# A nanobody against a RelE/StbE family toxin

The target was a type II toxin-antitoxin system mRNA interferase toxin of the RelE/StbE family, from Bdellovibrionota.

Target sequence: MYAVDLSRVEKQLRKIPNEIVARLQRWARTVEEFGLPEARKVKGYHDEPLHGQRRGQRSIRLGIKWRAIYGESESDELIMVIVEEITPHDYRTK

Starting nanobody, numbered sequentially along the chain: QVQLVESGGGLVQAGGSLRLSCAASGSISSLNVMGWYRQAPGKQRELVAAIDIDGHAEYADSVKGRFTISRDNAKNTVYLQMNSLKPGDTAVYYCNLDNFRRGRWVYYWGQGTQVTVSS

Structure prediction before any mutation:
Amino acid sequence: MYAVDLSRVEKQLRKIPNEIVARLQRWARTVEEFGLPEARKVKGYHDEPLHGQRRGQRSIRLGIKWRAIYGESESDELIMVIVEEITPHDYRTK
Amino acid sequence: QVQLVESGGGLVQAGGSLRLSCAASGSISSLNVMGWYRQAPGKQRELVAAIDIDGHAEYADSVKGRFTISRDNAKNTVYLQMNSLKPGDTAVYYCNLDNFRRGRWVYYWGQGTQVTVSS
Repeated sequence: MYAVDLSRVEKQLRKIPNEIVARLQRWARTVEEFGLPEARKVKGYHDEPLHGQRRGQRSIRLGIKWRAIYGESESDELIMVIVEEITPHDYRTK
Repeated sequence: QVQLVESGGGLVQAGGSLRLSCAASGSISSLNVMGWYRQAPGKQRELVAAIDIDGHAEYADSVKGRFTISRDNAKNTVYLQMNSLKPGDTAVYYCNLDNFRRGRWVYYWGQGTQVTVSS
């Protein structure tokens, strides 16, 4: 069973465009209803692993400029999908 | 504790119009998304339209140009104007509210209202 925890980004959610919040909401709903493996099949989110200091975390795309960074934590029968950060994408970098 | 009250469904001839309404009551966060889903017999429930608190709307491809979602934030009410109805629009329509509480979205559903489009 999956749950998406956004408590670490709640203040950010109040400051970013609401259409980006709505995209994150739809992703979270998919994860909780169908699981993270099924959510990763949705092409529009471009779910991909991260490297370096963020090894073990992944990112999804929420729009042209926005990404959410998340990790997983398993406890008993529950997999917590923890959204760590919502960040604007800098198109000047790769 | 959120309640959703739907209205406006019914029987209509092809080419006709209906307007669905759904009033939400209770403790509703400003980080909410409202919308409409539908389910025809033997099919999976599908998104029809969704709208955020700023009025940004998304539509299923099958209803673009025919359906319009809108909301009245003062009344916590979402509307679906359905024009140029086709027999393929026949389904139970469900109001949906995705409310944000304590770091998570909580999903609320109406009981559904039948829309039947006769040829």

All structures and outcomes described here were computed, and none has been tested at the bench.

## The charged contacts along the target helix

Round 1 made two substitutions in the nanobody, H56->Y in CDR2 and Y107->D in CDR3. H56 had rested against target E19, and Y107 against target R29. The variant ranked lower than the starting design, which remained the incumbent. No reliable pose emerged. Aspartate may have been a poor replacement for a ring lying against arginine, despite its complementary charge, but either substitution could have been responsible.

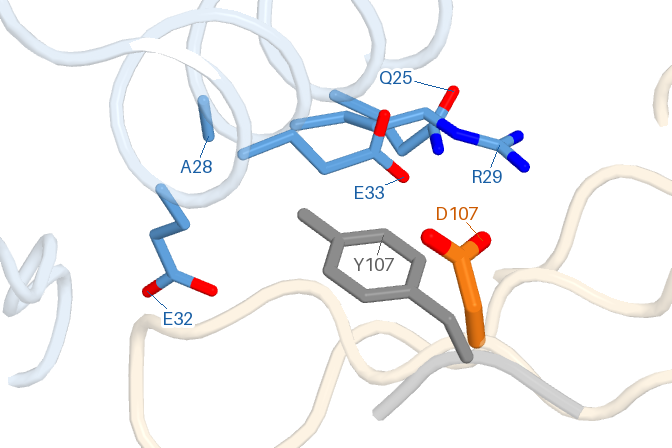
Y107->D, overlaid on the earlier pose near target R29 and E32, with the old side chain gray, the new one orange and target residues blue. Dashes in these pictures mark polar contacts in a single prediction; some don't hold up in repeat predictions, and the text doesn't count them.

Round 2 combined E58->V in CDR2 with R104->M in CDR3. Both old residues had formed salt bridges, E58 with target R26 and R104 with target E32. Predicted binding was reduced, and the variant could not be placed with confidence. Neutral side chains cannot form these bridges, so at least one of the charge pairs probably mattered.

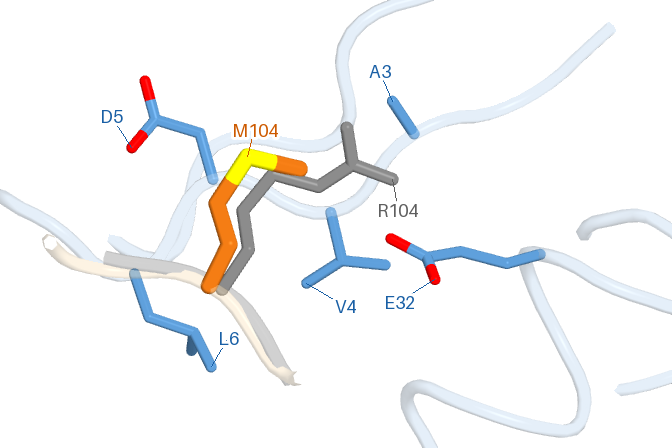
R104->M beside target A3, V4 and E32.

Round 3 tried D98->T in CDR3, where the aspartate had packed against and hydrogen-bonded to target Q25 while forming a salt bridge with target R29. The design ranked lower, and its pose was uncertain. At this stage the interface apparently relied on the aspartate's polar contacts.

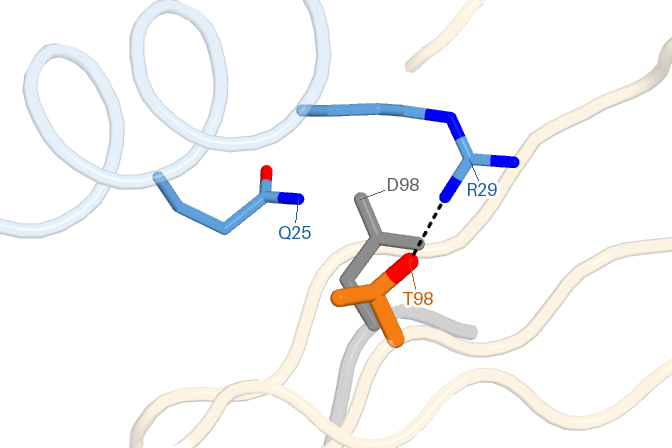
D98->T near target Q25 and R29.

## The surface around target V21 and Q25

Round 4 introduced W105->R in CDR3. The tryptophan had covered target L6, V21, L24, Q25 and A28. Predicted binding was reduced, with no dependable pose. This largely nonpolar patch would likely offer a charged side chain little compensation for losing its surrounding water.

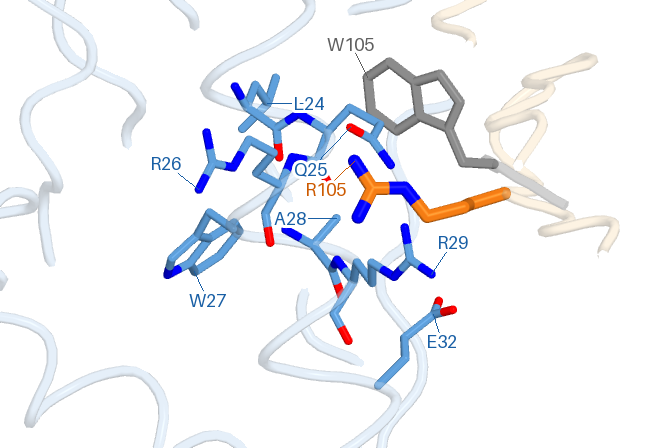
W105->R, overlaid on the earlier pose near target L24, Q25 and A28.

Round 5 paired D52->T in CDR2 with W105->L. D52 had only grazed target N18, E19 and A22, while W105 had spanned the patch just described. This variant ranked higher and became the incumbent.

T52 packed against target N18, and L105 against target Q25 alone. New hydrogen bonds joined the binder's L31 backbone to target Q25, binder R104 to the backbone of target V4, and binder Y107 to target E32, while binder D98 let go of target Q25. The gain may have come from T52 or from this rearrangement, so it did not establish that leucine was preferable to tryptophan.

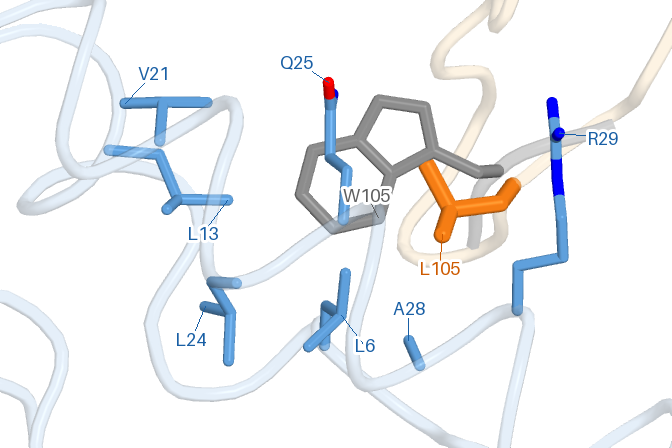
W105->L among target L6, V21, Q25 and A28.

Round 6 tested D98->F, replacing an aspartate that still held its salt bridge to target R29. The result ranked below the incumbent. F98 packed against that arginine, but the hydrogen bonds from binder N96 to target R29 and from binder Y107 to target E32 disappeared. The bulky ring probably disturbed its polar neighbours.

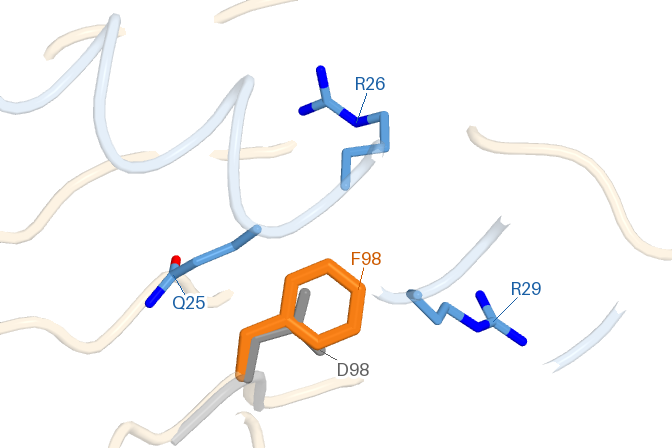
D98->F beside target Q25, R26 and R29.

Round 7 joined V33->F in CDR1 with the reversion L105->W. V33 had touched only target A22, and L105 only target Q25. Predicted binding improved, and both substitutions were carried forward.

F33 reached target V21, A22 and Q25, while W105 covered target L6, V21 and Q25. Binder S30 and D98 gained hydrogen bonds to target R14 and Q25 respectively, although the bonds that binder L31 and R104 had acquired in round 5 were lost. Together, the aromatic side chains plausibly buried more of the helix surface.

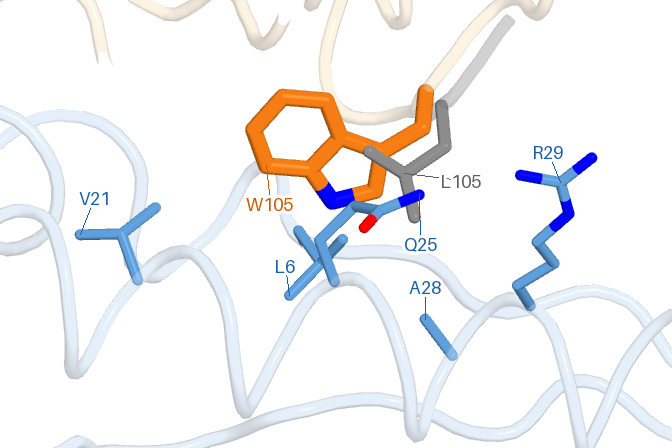
L105->W against target L6, V21 and Q25.

## CDR1, CDR3 and the patch around target L13

Round 8 brought S30->W in CDR1 and F100->Y in CDR3. S30 had hydrogen-bonded to target R14, and F100 had lain against target L6, E10 and L13. The pair ranked higher, giving a new incumbent.

W30 packed along target E10, L13 and R14. Y100 preserved the ring's contacts and added a hydrogen bond to target E10. Binder L31 shifted from target R14 to V21, and binder R104 touched target A3 and regained its bond to target V4. Broader packing and the added hydroxyl could both have helped.

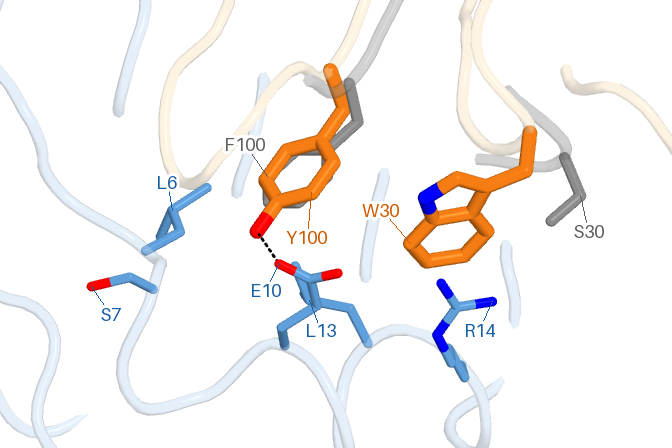
F100->Y and S30->W around target L6, E10, L13 and R14.

Round 9 made L31->F in CDR1 and N96->P in CDR3. L31 had contacted target L13 and V21, and N96 had hydrogen-bonded to target R29. Predicted binding was greatly reduced. F31 kept only target V21, P96 made no lasting contact, and binder W30 slipped off target L13. Proline lacks a backbone NH and may have distorted the base of CDR3, though the larger ring at 31 could also have fitted poorly.

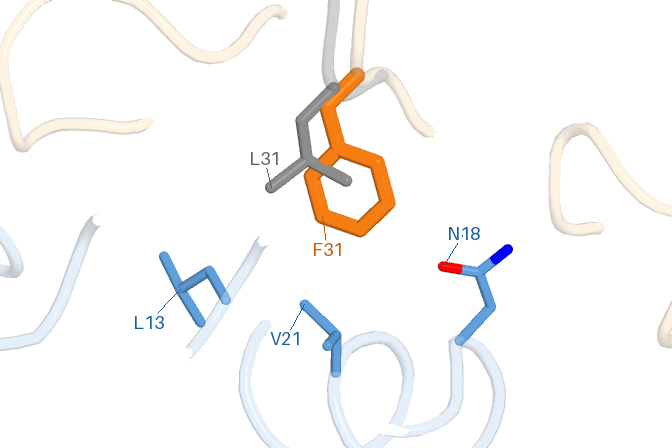
L31->F near target L13, N18 and V21.

Round 10 combined F33->D with Y107->F. F33 had covered target V21, A22 and Q25, while Y107 had leaned on target R29 and hydrogen-bonded to target E32. The variant ranked far lower and had no trustworthy pose. Putting a carboxylate against nonpolar residues was a likely cost, but it could not be separated from losing the tyrosine hydroxyl.

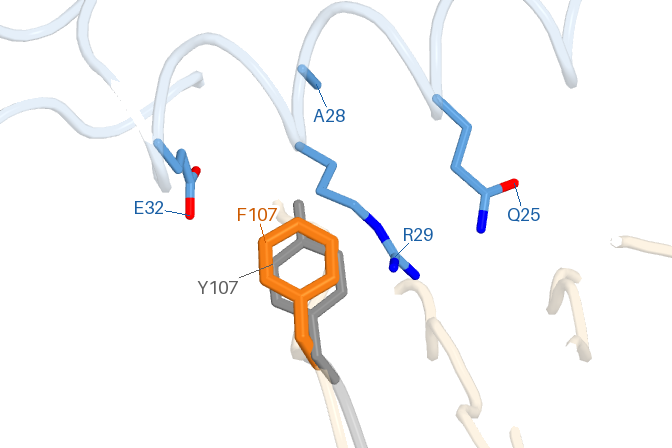
Y107->F beside target R29 and E32.

In round 11, Y100->N replaced the residue that had packed against target L6, E10 and L13 and bonded to that glutamate. Predicted binding was sharply reduced. N100 merely brushed target L6, and binder L31 and T52 lost their packing, although binder R104 picked up target D5 and M80. This single substitution suggested that the ring helped seat the other loops as well as its own.

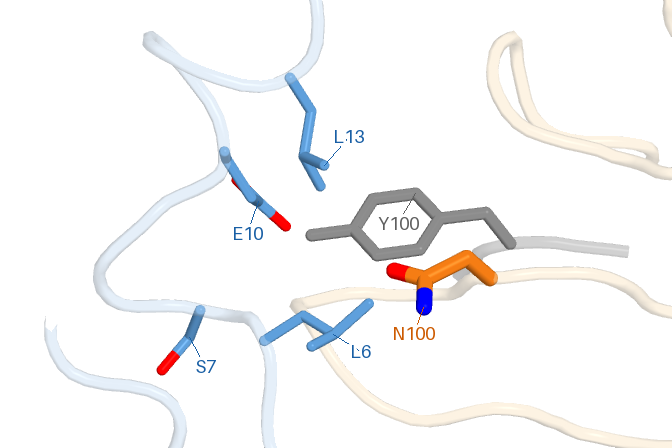
Y100->N facing target L6, E10 and L13.

## CDR3 between the target strand and helix

Round 12 paired R104->N with Y107->E. R104 had touched target A3, bonded to the backbone of target V4 and formed a salt bridge with target E32. Y107 had engaged target R29 and E32. The design ranked far below the incumbent, and its placement was unresolved. Removing a positive charge while adding a negative one near target E32 may have turned attraction into repulsion.

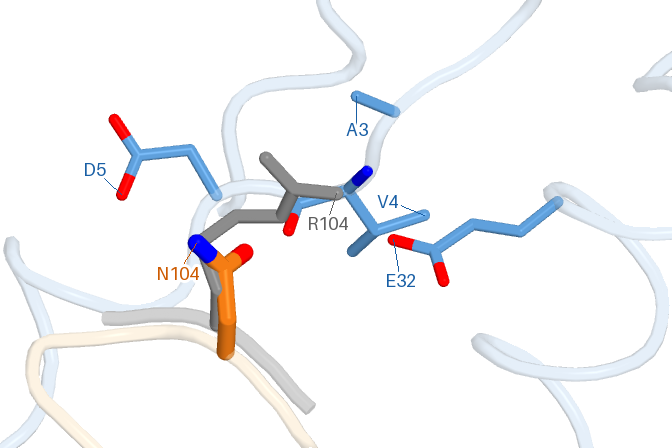
R104->N near target A3, V4 and E32.

Round 13 introduced Y100->K and Y107->R. The first tyrosine had contacted target L6, E10 and L13, and the second target R29 and E32. Predicted binding was much reduced, leaving no reliable pose to inspect. Each new positive charge had a target glutamate nearby, but that probably could not repay the lost ring packing. R107 might also have repelled target R29.

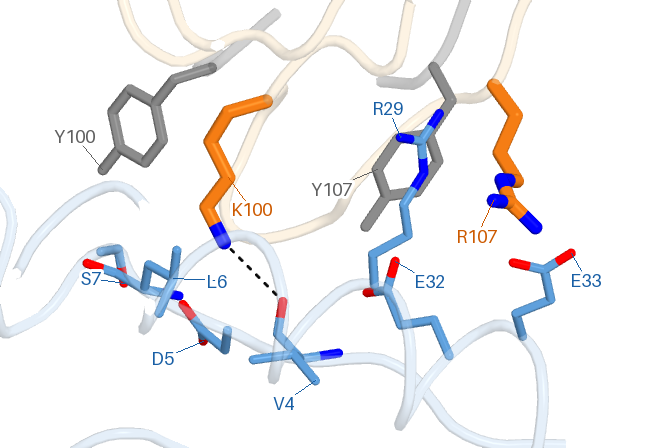
Y100->K and Y107->R with target L6, R29 and E32.

Round 14 tried G103->S in CDR3 together with Y107->F. G103 had formed a backbone-to-backbone hydrogen bond with target L6, and Y107 had packed against target R29 and bonded to target E32. The variant ranked far lower.

S103 nevertheless kept the backbone bond, touched target S7 and hydrogen-bonded to target E10. F107 lost its hydrogen bond but packed against target R29 and E32. These contacts did not explain so large a drop, although backbone strain at 103 and the missing hydroxyl at 107 were both possible causes.

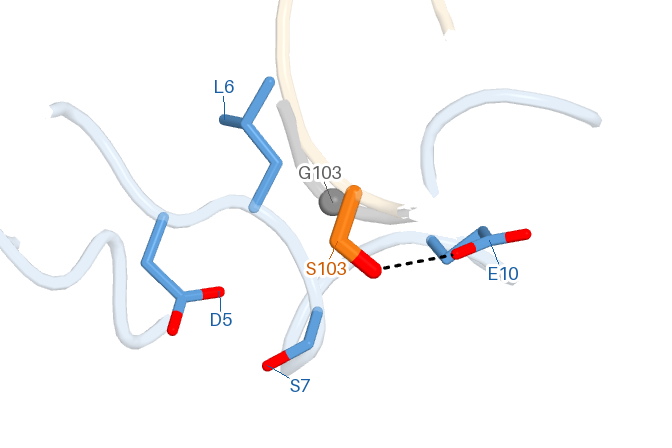
G103->S beside target L6, S7 and E10.

Round 15 made L31->I and Y100->F. L31 had touched target L13 and V21, while Y100 had covered target L6, E10 and L13 and bonded to the glutamate. Predicted binding was reduced. I31 retained only target L13, and F100 kept the packing without the hydrogen bond. Binder Y107 also lost its bond to target E32. Leucine's shape, tyrosine's hydroxyl or both seemed to matter.

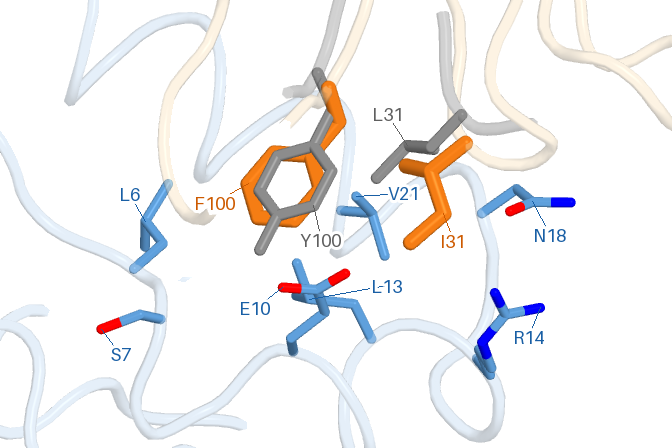
Y100->F and L31->I around target E10, L13 and V21.

Round 16 applied D98->T to the incumbent from round 8. As in round 3, the aspartate had packed against and bonded to target Q25 and formed a salt bridge with target R29. This time the variant ranked higher, and it became the incumbent.

T98 packed against target Q25, binder Y107 moved its hydrogen bond from target E32 to Q25, and binder W105 regained target V21. The salt bridge was gone, as was the bond from framework Y37 to target R29. Perhaps the packing added since round 3 had made those contacts dispensable, allowing the same substitution to have the opposite effect.

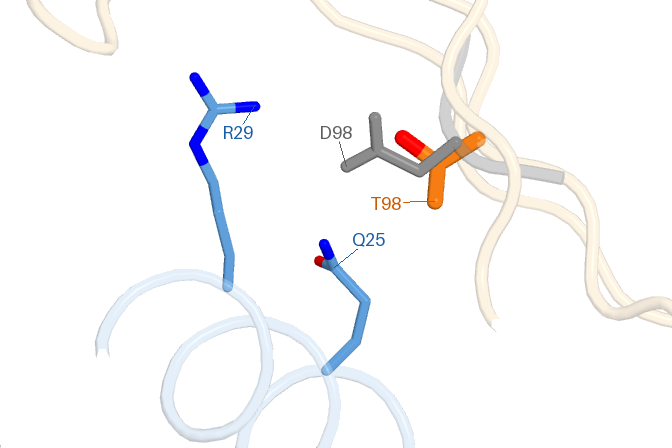
D98->T beside target Q25 and R29.

Round 17 tested Y100->K alone, again replacing the tyrosine that lay on target L6, E10 and L13. Predicted binding was greatly reduced, and no convincing pose was found. A possible charge pair with target E10 was apparently no substitute for an aromatic ring.

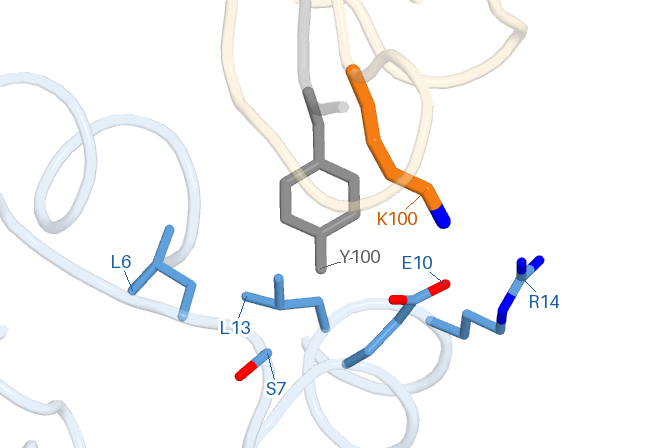
Y100->K, overlaid on the earlier pose near target L6, E10 and L13.

Round 18 introduced G103->N at the glycine whose backbone had bonded to that of target L6. The variant ranked far lower and could not be positioned reliably. Glycine adopts backbone angles that are costly for other residues, so a need for that freedom would fit both this result and round 14.

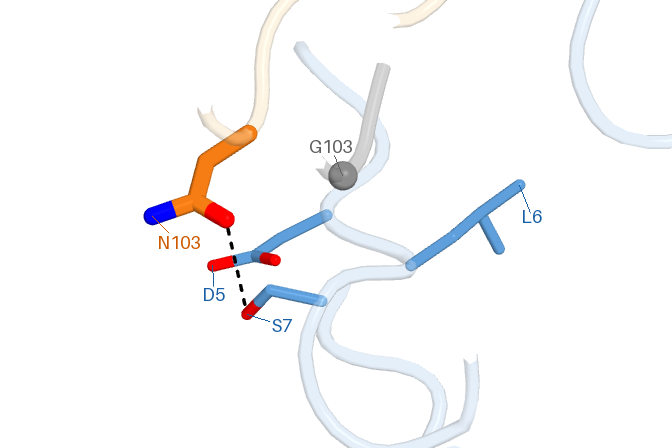
G103->N near target D5, L6 and S7.

## The whole interface

The best design was the incumbent from round 16, which ranked far higher than the start. It carried S30->W, V33->F, D52->T, D98->T and F100->Y, with W105 restored.

Final sequence: QVQLVESGGGLVQAGGSLRLSCAASGSISWLNFMGWYRQAPGKQRELVAAITIDGHAEYADSVKGRFTISRDNAKNTVYLQMNSLKPGDTAVYYCNLTNYRRGRWVYYWGQGTQVTVSS

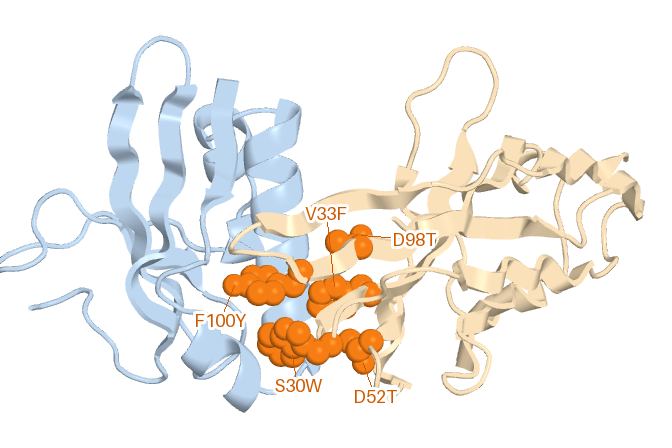
The final complex, with the target pale blue, the binder pale orange and side chains that differ from the start as orange spheres.

The predictions favored broad hydrophobic coverage of target L6, L13, V21 and A22. The clearest preference was for an aromatic ring at binder position 100, with tyrosine also able to bond to target E10. Binder W30, L31, F33 and W105 completed that surface, although their support came mostly from paired substitutions. Glycine was preferred at binder position 103, where the backbone met target L6.

Around this core, the favored design kept salt bridges from binder E58 to target R26 and from binder R104 to target E32. It placed binder T52 and D54 against target N18, and binder Y107 against target Q25 and R29. Threonine at binder position 98 was favored only after the surrounding interface had changed.

The predictions argued against lysine or asparagine at binder position 100, arginine at 105, a bulky ring at 98 and replacing G103. With less certainty, because other substitutions came with them, they also disfavored charges at 33 or 107 and proline at 96.